Client: My target is a recombinase family protein from Gemmiger: MIVVECLYTSNEIEEETILREQQKRCLAAAASYGWAVRREVFEPLQLSARGMDDRTGIQTILDDVCNRRFDLLMIASMDRLSYDKEEVKAFLAEMGLNGISIFNVGSNTVTLASGWDLMAFIRQMISPENGGDAQ

My starting minibinder is: NRRAELLERIYELADQLETLYRQKFFLIEEMMRRGQTEARDRRYERLRRQLTARLRELRRVVREYVRERRRQ

The two are predicted to dock like this:
Amino acid sequence: MIVVECLYTSNEIEEETILREQQKRCLAAAASYGWAVRREVFEPLQLSARGMDDRTGIQTILDDVCNRRFDLLMIASMDRLSYDKEEVKAFLAEMGLNGISIFNVGSNTVTLASGWDLMAFIRQMISPENGGDAQ
Amino acid sequence: NRRAELLERIYELADQLETLYRQKFFLIEEMMRRGQTEARDRRYERLRRQLTARLRELRRVVREYVRERRRQ
């Protein structure tokens, strides 16, 4: 059985509608495919606007990633992770290293399973500049 | 030499992982189209274990490669 976690974020002050709409779409997709929802994480603007290290919701998901507690992270669109491309890259790397993929509800597709460049990531891990950091 | 052997193993593991990720994608896509069955669930579970084992091995070999490079 595929187990999922859902992330809902707001980029606007009127947060309830934005978060609930994401929830409805993610839960409907999970139900239609028979996926078990393990966790739902809600990040209102005061969290989602911070850097990832300070977003306690996404950090809870990262802890579950590192412990391999689920299979797919469900998001409405990729910009729900972060608008900071370096943060997205680092987050996707951690997921890929733990065998966890993203289900993009907006496109109805699994990401990381087909588009992730593993060799580029490996070269970064063994690079002299980053020699000990990725261990 | 040892460092070259480790690098070759890293590339071998990367190739195996790329295959496993593609198999994961196709299996999830099949389950989305045709539904989940006990057979598909067992196949997915086996694939998850294979991915975990290869990822664990990759992390171990990369760590050793970095250590060997630092010695030189």

How does it sit?

Consultant: All structures and binding outcomes here are computed, not measured. Two binder helices lie against the target. On the first, M32 nestles against target Y33, W35 and F103, while I10, Y11 and A14 meet the target helix carrying L118, M119 and I122. On the second, L55 touches target L97 and N98, and R48 forms a salt bridge with target D71.

Client: Is a variant with A to K at position 14 and R to I at position 69 worth synthesizing for tighter binding?

Consultant: Probably not; predicted binding is unchanged. K14 reaches target W116 instead of M119, I69 gives up arginine's hydrogen bonds to the target backbone, and the pose shifts. The starting design remains the parent sequence.

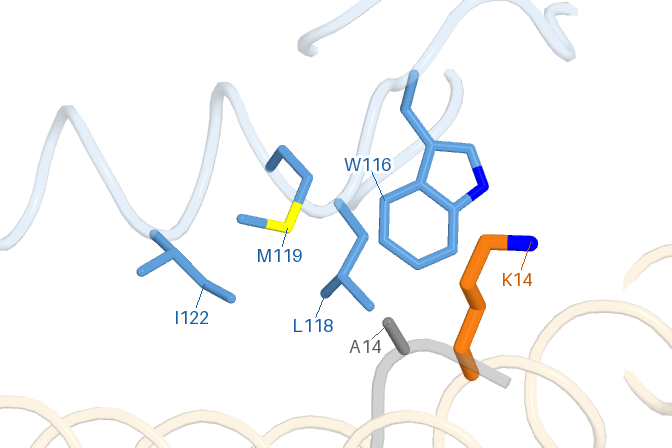
A to K at position 14 near target W116 and L118, with the old side chain gray, the new orange and target residues blue. These views use one predicted model apiece and draw its polar contacts as dashes; the text counts only contacts that most of the models share.

Client: How would Y to F at position 11 with R to Y at position 48 change engagement?

Consultant: It greatly weakens predicted engagement. F11 still touches target M119, but Y48 trades the salt bridge with target D71 for a hydrogen bond to target R68's backbone. The lost charge pair is the likelier cause, though neither replacement is isolated.

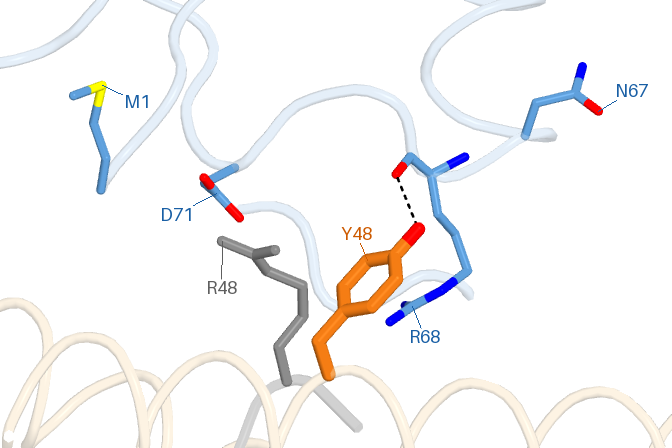
R to Y at position 48 near target R68 and D71.

Client: Does R to K at position 70 improve binding?

Consultant: No; modelled binding is neither better nor worse. Both side chains are positive and only graze the target around G131.

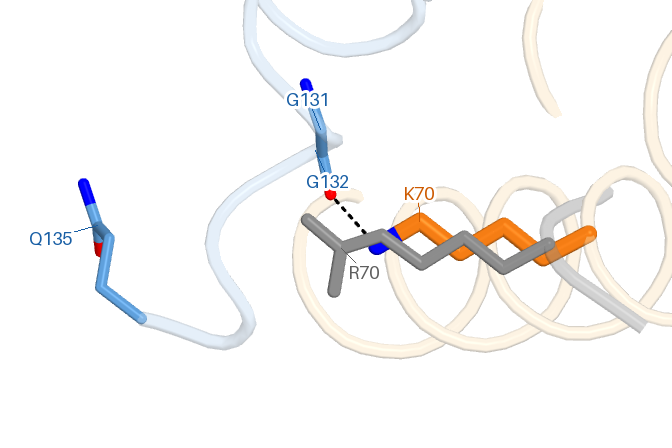
R to K at position 70 near target G131 and G132.

Client: Is M to A at position 32 with L to F at position 55 worth making?

Consultant: No, it is predicted to bind far worse, and no reliable pose emerges. Alanine may leave the target's Y33, W35 and F103 uncovered, or phenylalanine may crowd target L97; their effects cannot be separated.

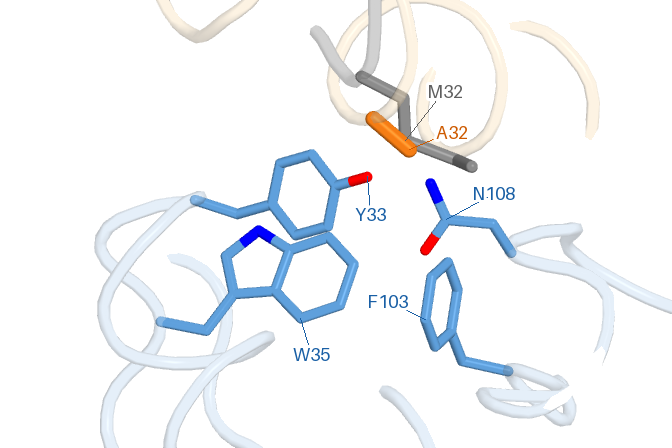
M to A at position 32 near target Y33, W35 and F103.

Client: What does M to I at position 32 do to engagement?

Consultant: It sharply weakens computed engagement. I32 touches the same target aromatics, so those contacts don't explain the drop. Methionine's long, flexible chain presumably fits among the rings better than a shorter, branched one.

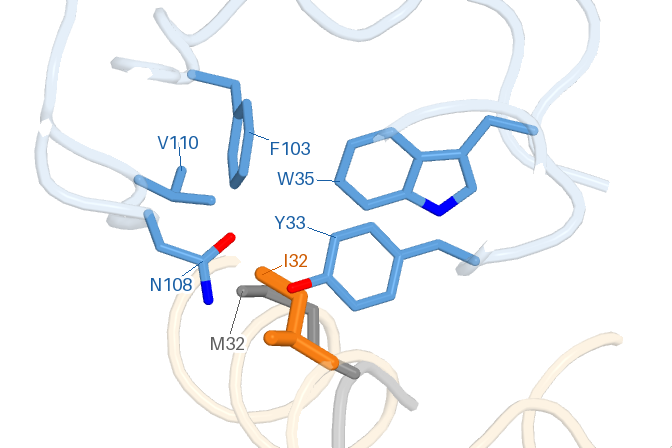
M to I at position 32 near target Y33, W35 and F103.

Client: Is R to I at position 69 an improvement on its own?

Consultant: No; predicted binding stays level. Binder R69 hydrogen-bonds to the backbone of target I126 and S127, whereas isoleucine merely brushes I126. Those bonds near the binder's end appear dispensable.

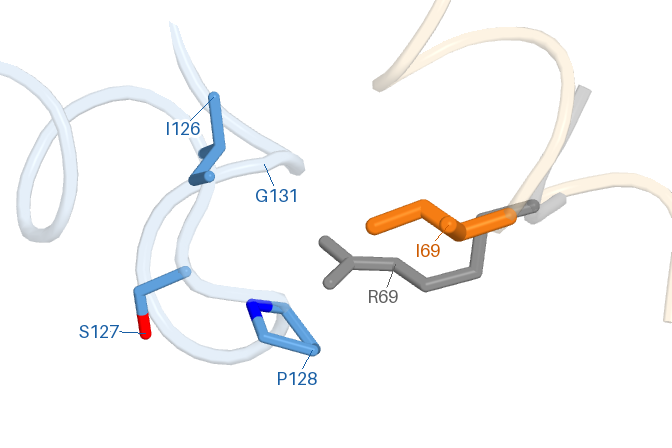
R to I at position 69 near target I126, S127 and P128.

Client: Should I synthesize Y to V at position 11?

Consultant: Probably not; binding looks unchanged in the prediction. Valine loses tyrosine's contact with target M119, suggesting that the ring contributes little here.

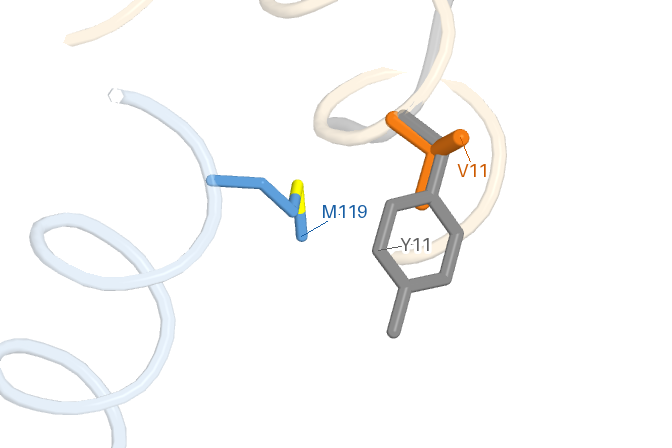
Y to V at position 11 near target M119.

Client: How would R to E at position 63 with V to D at position 66 affect engagement?

Consultant: It leaves modelled engagement unchanged. The original residues only skim the target around M125 and Q135, and neither acid finds a lasting partner. The parent sequence is still the starting design.

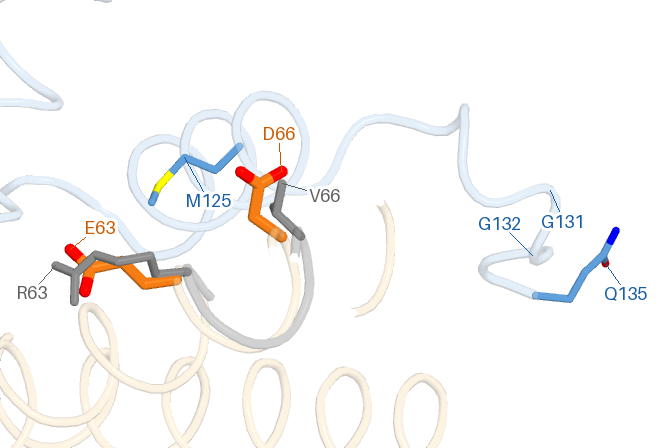
V to D at position 66 and R to E at position 63 near target M125 and Q135.

Client: Does I to L at position 10 with Y to F at position 44 improve binding?

Consultant: Yes, a predicted improvement, and this becomes the parent sequence. L10 touches target I126 as well as I122. F44 stays against target I2 and D71 without tyrosine's hydrogen bond, while binder K24 gains a salt bridge to D71. Removing the hydroxyl may free that acid for lysine, but either replacement could be responsible.

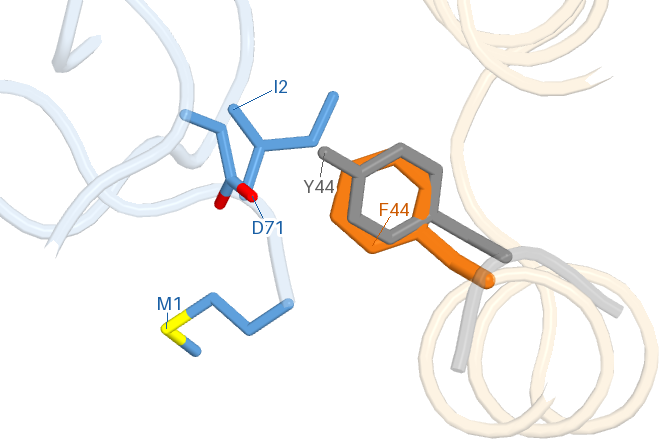
Y to F at position 44 near target I2 and D71.

Client: Is D to I at position 41 worth synthesizing?

Consultant: Probably not; computed binding is about the same. Isoleucine cannot make aspartate's hydrogen bond to the backbone of target M1, which apparently matters little.

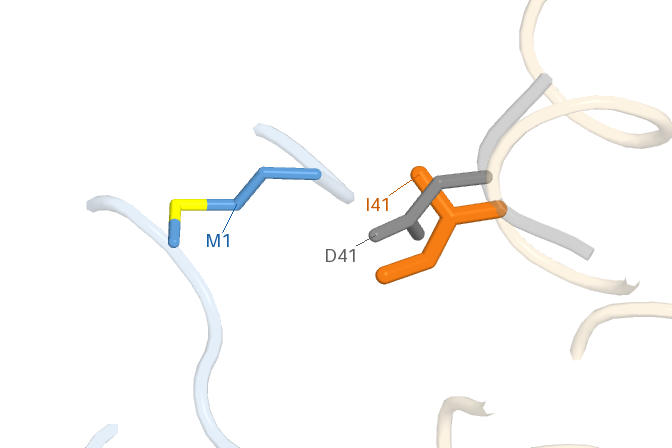
D to I at position 41 near target M1.

Client: How would R to S at position 3 with D to E at position 41 change engagement?

Consultant: It strengthens predicted engagement, and both replacements enter the parent sequence. Their own contacts don't explain it: position 3 has no stable partner before or after, and E41 only brushes target M1. Binder Y21 settles against target I100 and L112, so the benefit may be indirect.

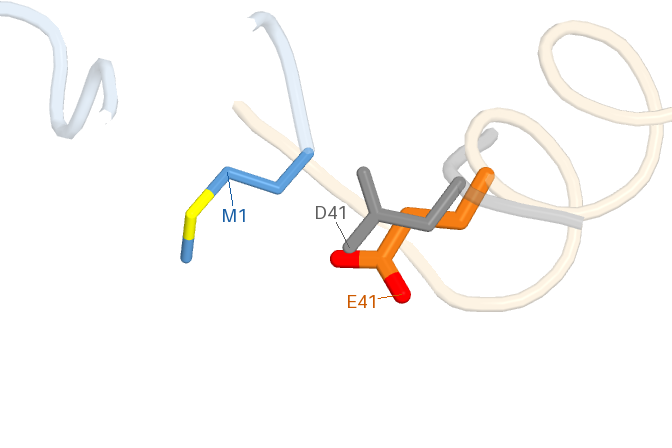
D to E at position 41 near target M1.

Client: Does A to K at position 14 alone improve this parent sequence?

Consultant: Yes, a modelled improvement, and it is carried forward. Alanine touches only target L118; lysine also lies along target W116 and hydrogen-bonds to its backbone. Its long carbon chain and terminal amine plausibly suit both jobs. The earlier, neutral variant with K14 has a different background and lacks that bond, so context seems to matter.

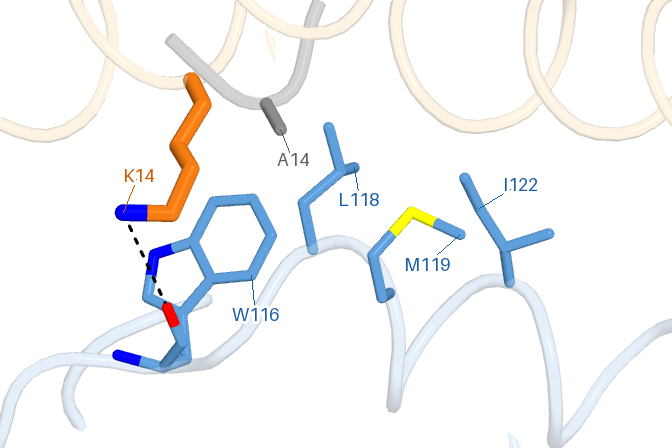
A to K at position 14 near target W116 and L118.

Client: Is K to F at position 14 with E to M at position 18 worth making?

Consultant: No, it is expected to bind worse. F14 still touches target W116 and L118 but loses the backbone hydrogen bond. M18 sits closer against W116 than glutamate does, yet binder L17 and L58 lose that ring. Added hydrophobicity apparently fails to compensate.

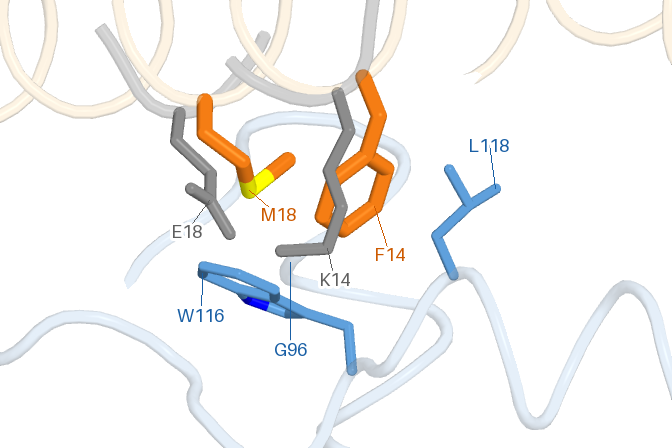
K to F at position 14 and E to M at position 18 near target W116 and L118.

Client: What do K to H at position 24 and F to H at position 25 do to engagement?

Consultant: They weaken predicted engagement. H24 hydrogen-bonds to target D71 but loses lysine's salt bridge and its bond to target G99's backbone. H25 keeps phenylalanine's contacts with target V110, T111 and L112, though its more polar ring may suit them less. Either could contribute.

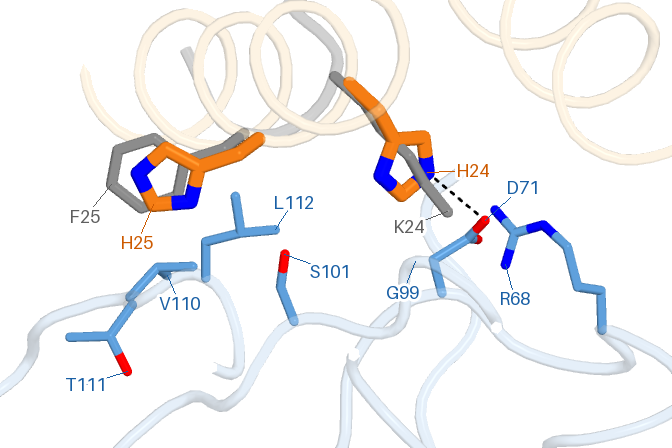
F to H at position 25 and K to H at position 24 near target D71, G99 and V110.

Client: Does L to P at position 17 with L to R at position 55 improve binding?

Consultant: No, a predicted regression. P17 still touches target W116, but proline tends to disrupt helices. R55 gains hydrogen bonds to target L97 and N98, yet puts a positive charge beside target R68, where leucine packs without one. Helix strain, repulsion or both may outweigh the new bonds.

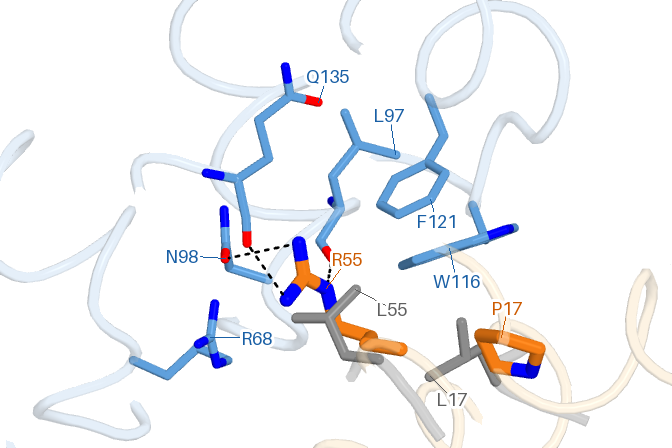
L to R at position 55 and L to P at position 17 near target R68, N98 and W116.

Client: Is Y to I at position 11 with L to K at position 55 worth synthesizing?

Consultant: No, predicted binding is far worse. I11 largely loses tyrosine's contact with target L118. K55 hydrogen-bonds to target N98 but leaves L97 and stays against positive R68. Since an earlier parent sequence tolerates valine at 11, K55 is the stronger suspect.

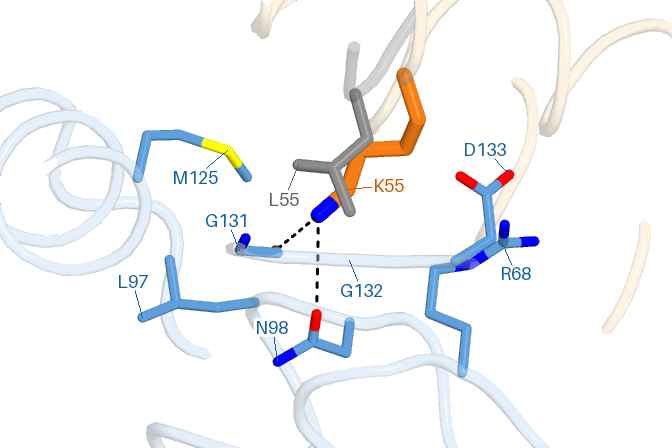
L to K at position 55 near target R68, L97 and N98.

Client: Which design comes out best?

Consultant: The one carrying S3, L10, K14, E41 and F44, predicted to bind far better than the start, with a confidently modelled interface: NRSAELLERLYELKDQLETLYRQKFFLIEEMMRRGQTEARERRFERLRRQLTARLRELRRVVREYVRERRRQ

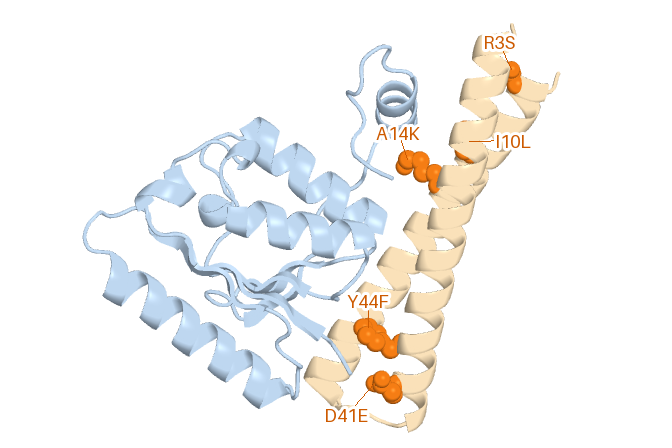
The final complex, with the target pale blue, the binder pale orange and side chains that differ from the start as orange spheres.

Client: What does this target want from a binder?

Consultant: The predictions favor flexible methionine at binder position 32 against the target's aromatic cluster, and lysine at 14 to reach target W116 and its backbone. Paired replacements suggest keeping positive K24 and R48 beside target D71, and leucine at 55 between target R68 and L97. Hydrophobic L10, L17, F25, I28 and F44 fill out the modelled interface, with Y21 both packing and hydrogen-bonding. Positions 11, 41, 63, 66, 69 and 70 look more forgiving. The predictions argue against isoleucine at 32 and, less directly, against positive charge at 55, proline at 17 and losing the salt bridges to target D71.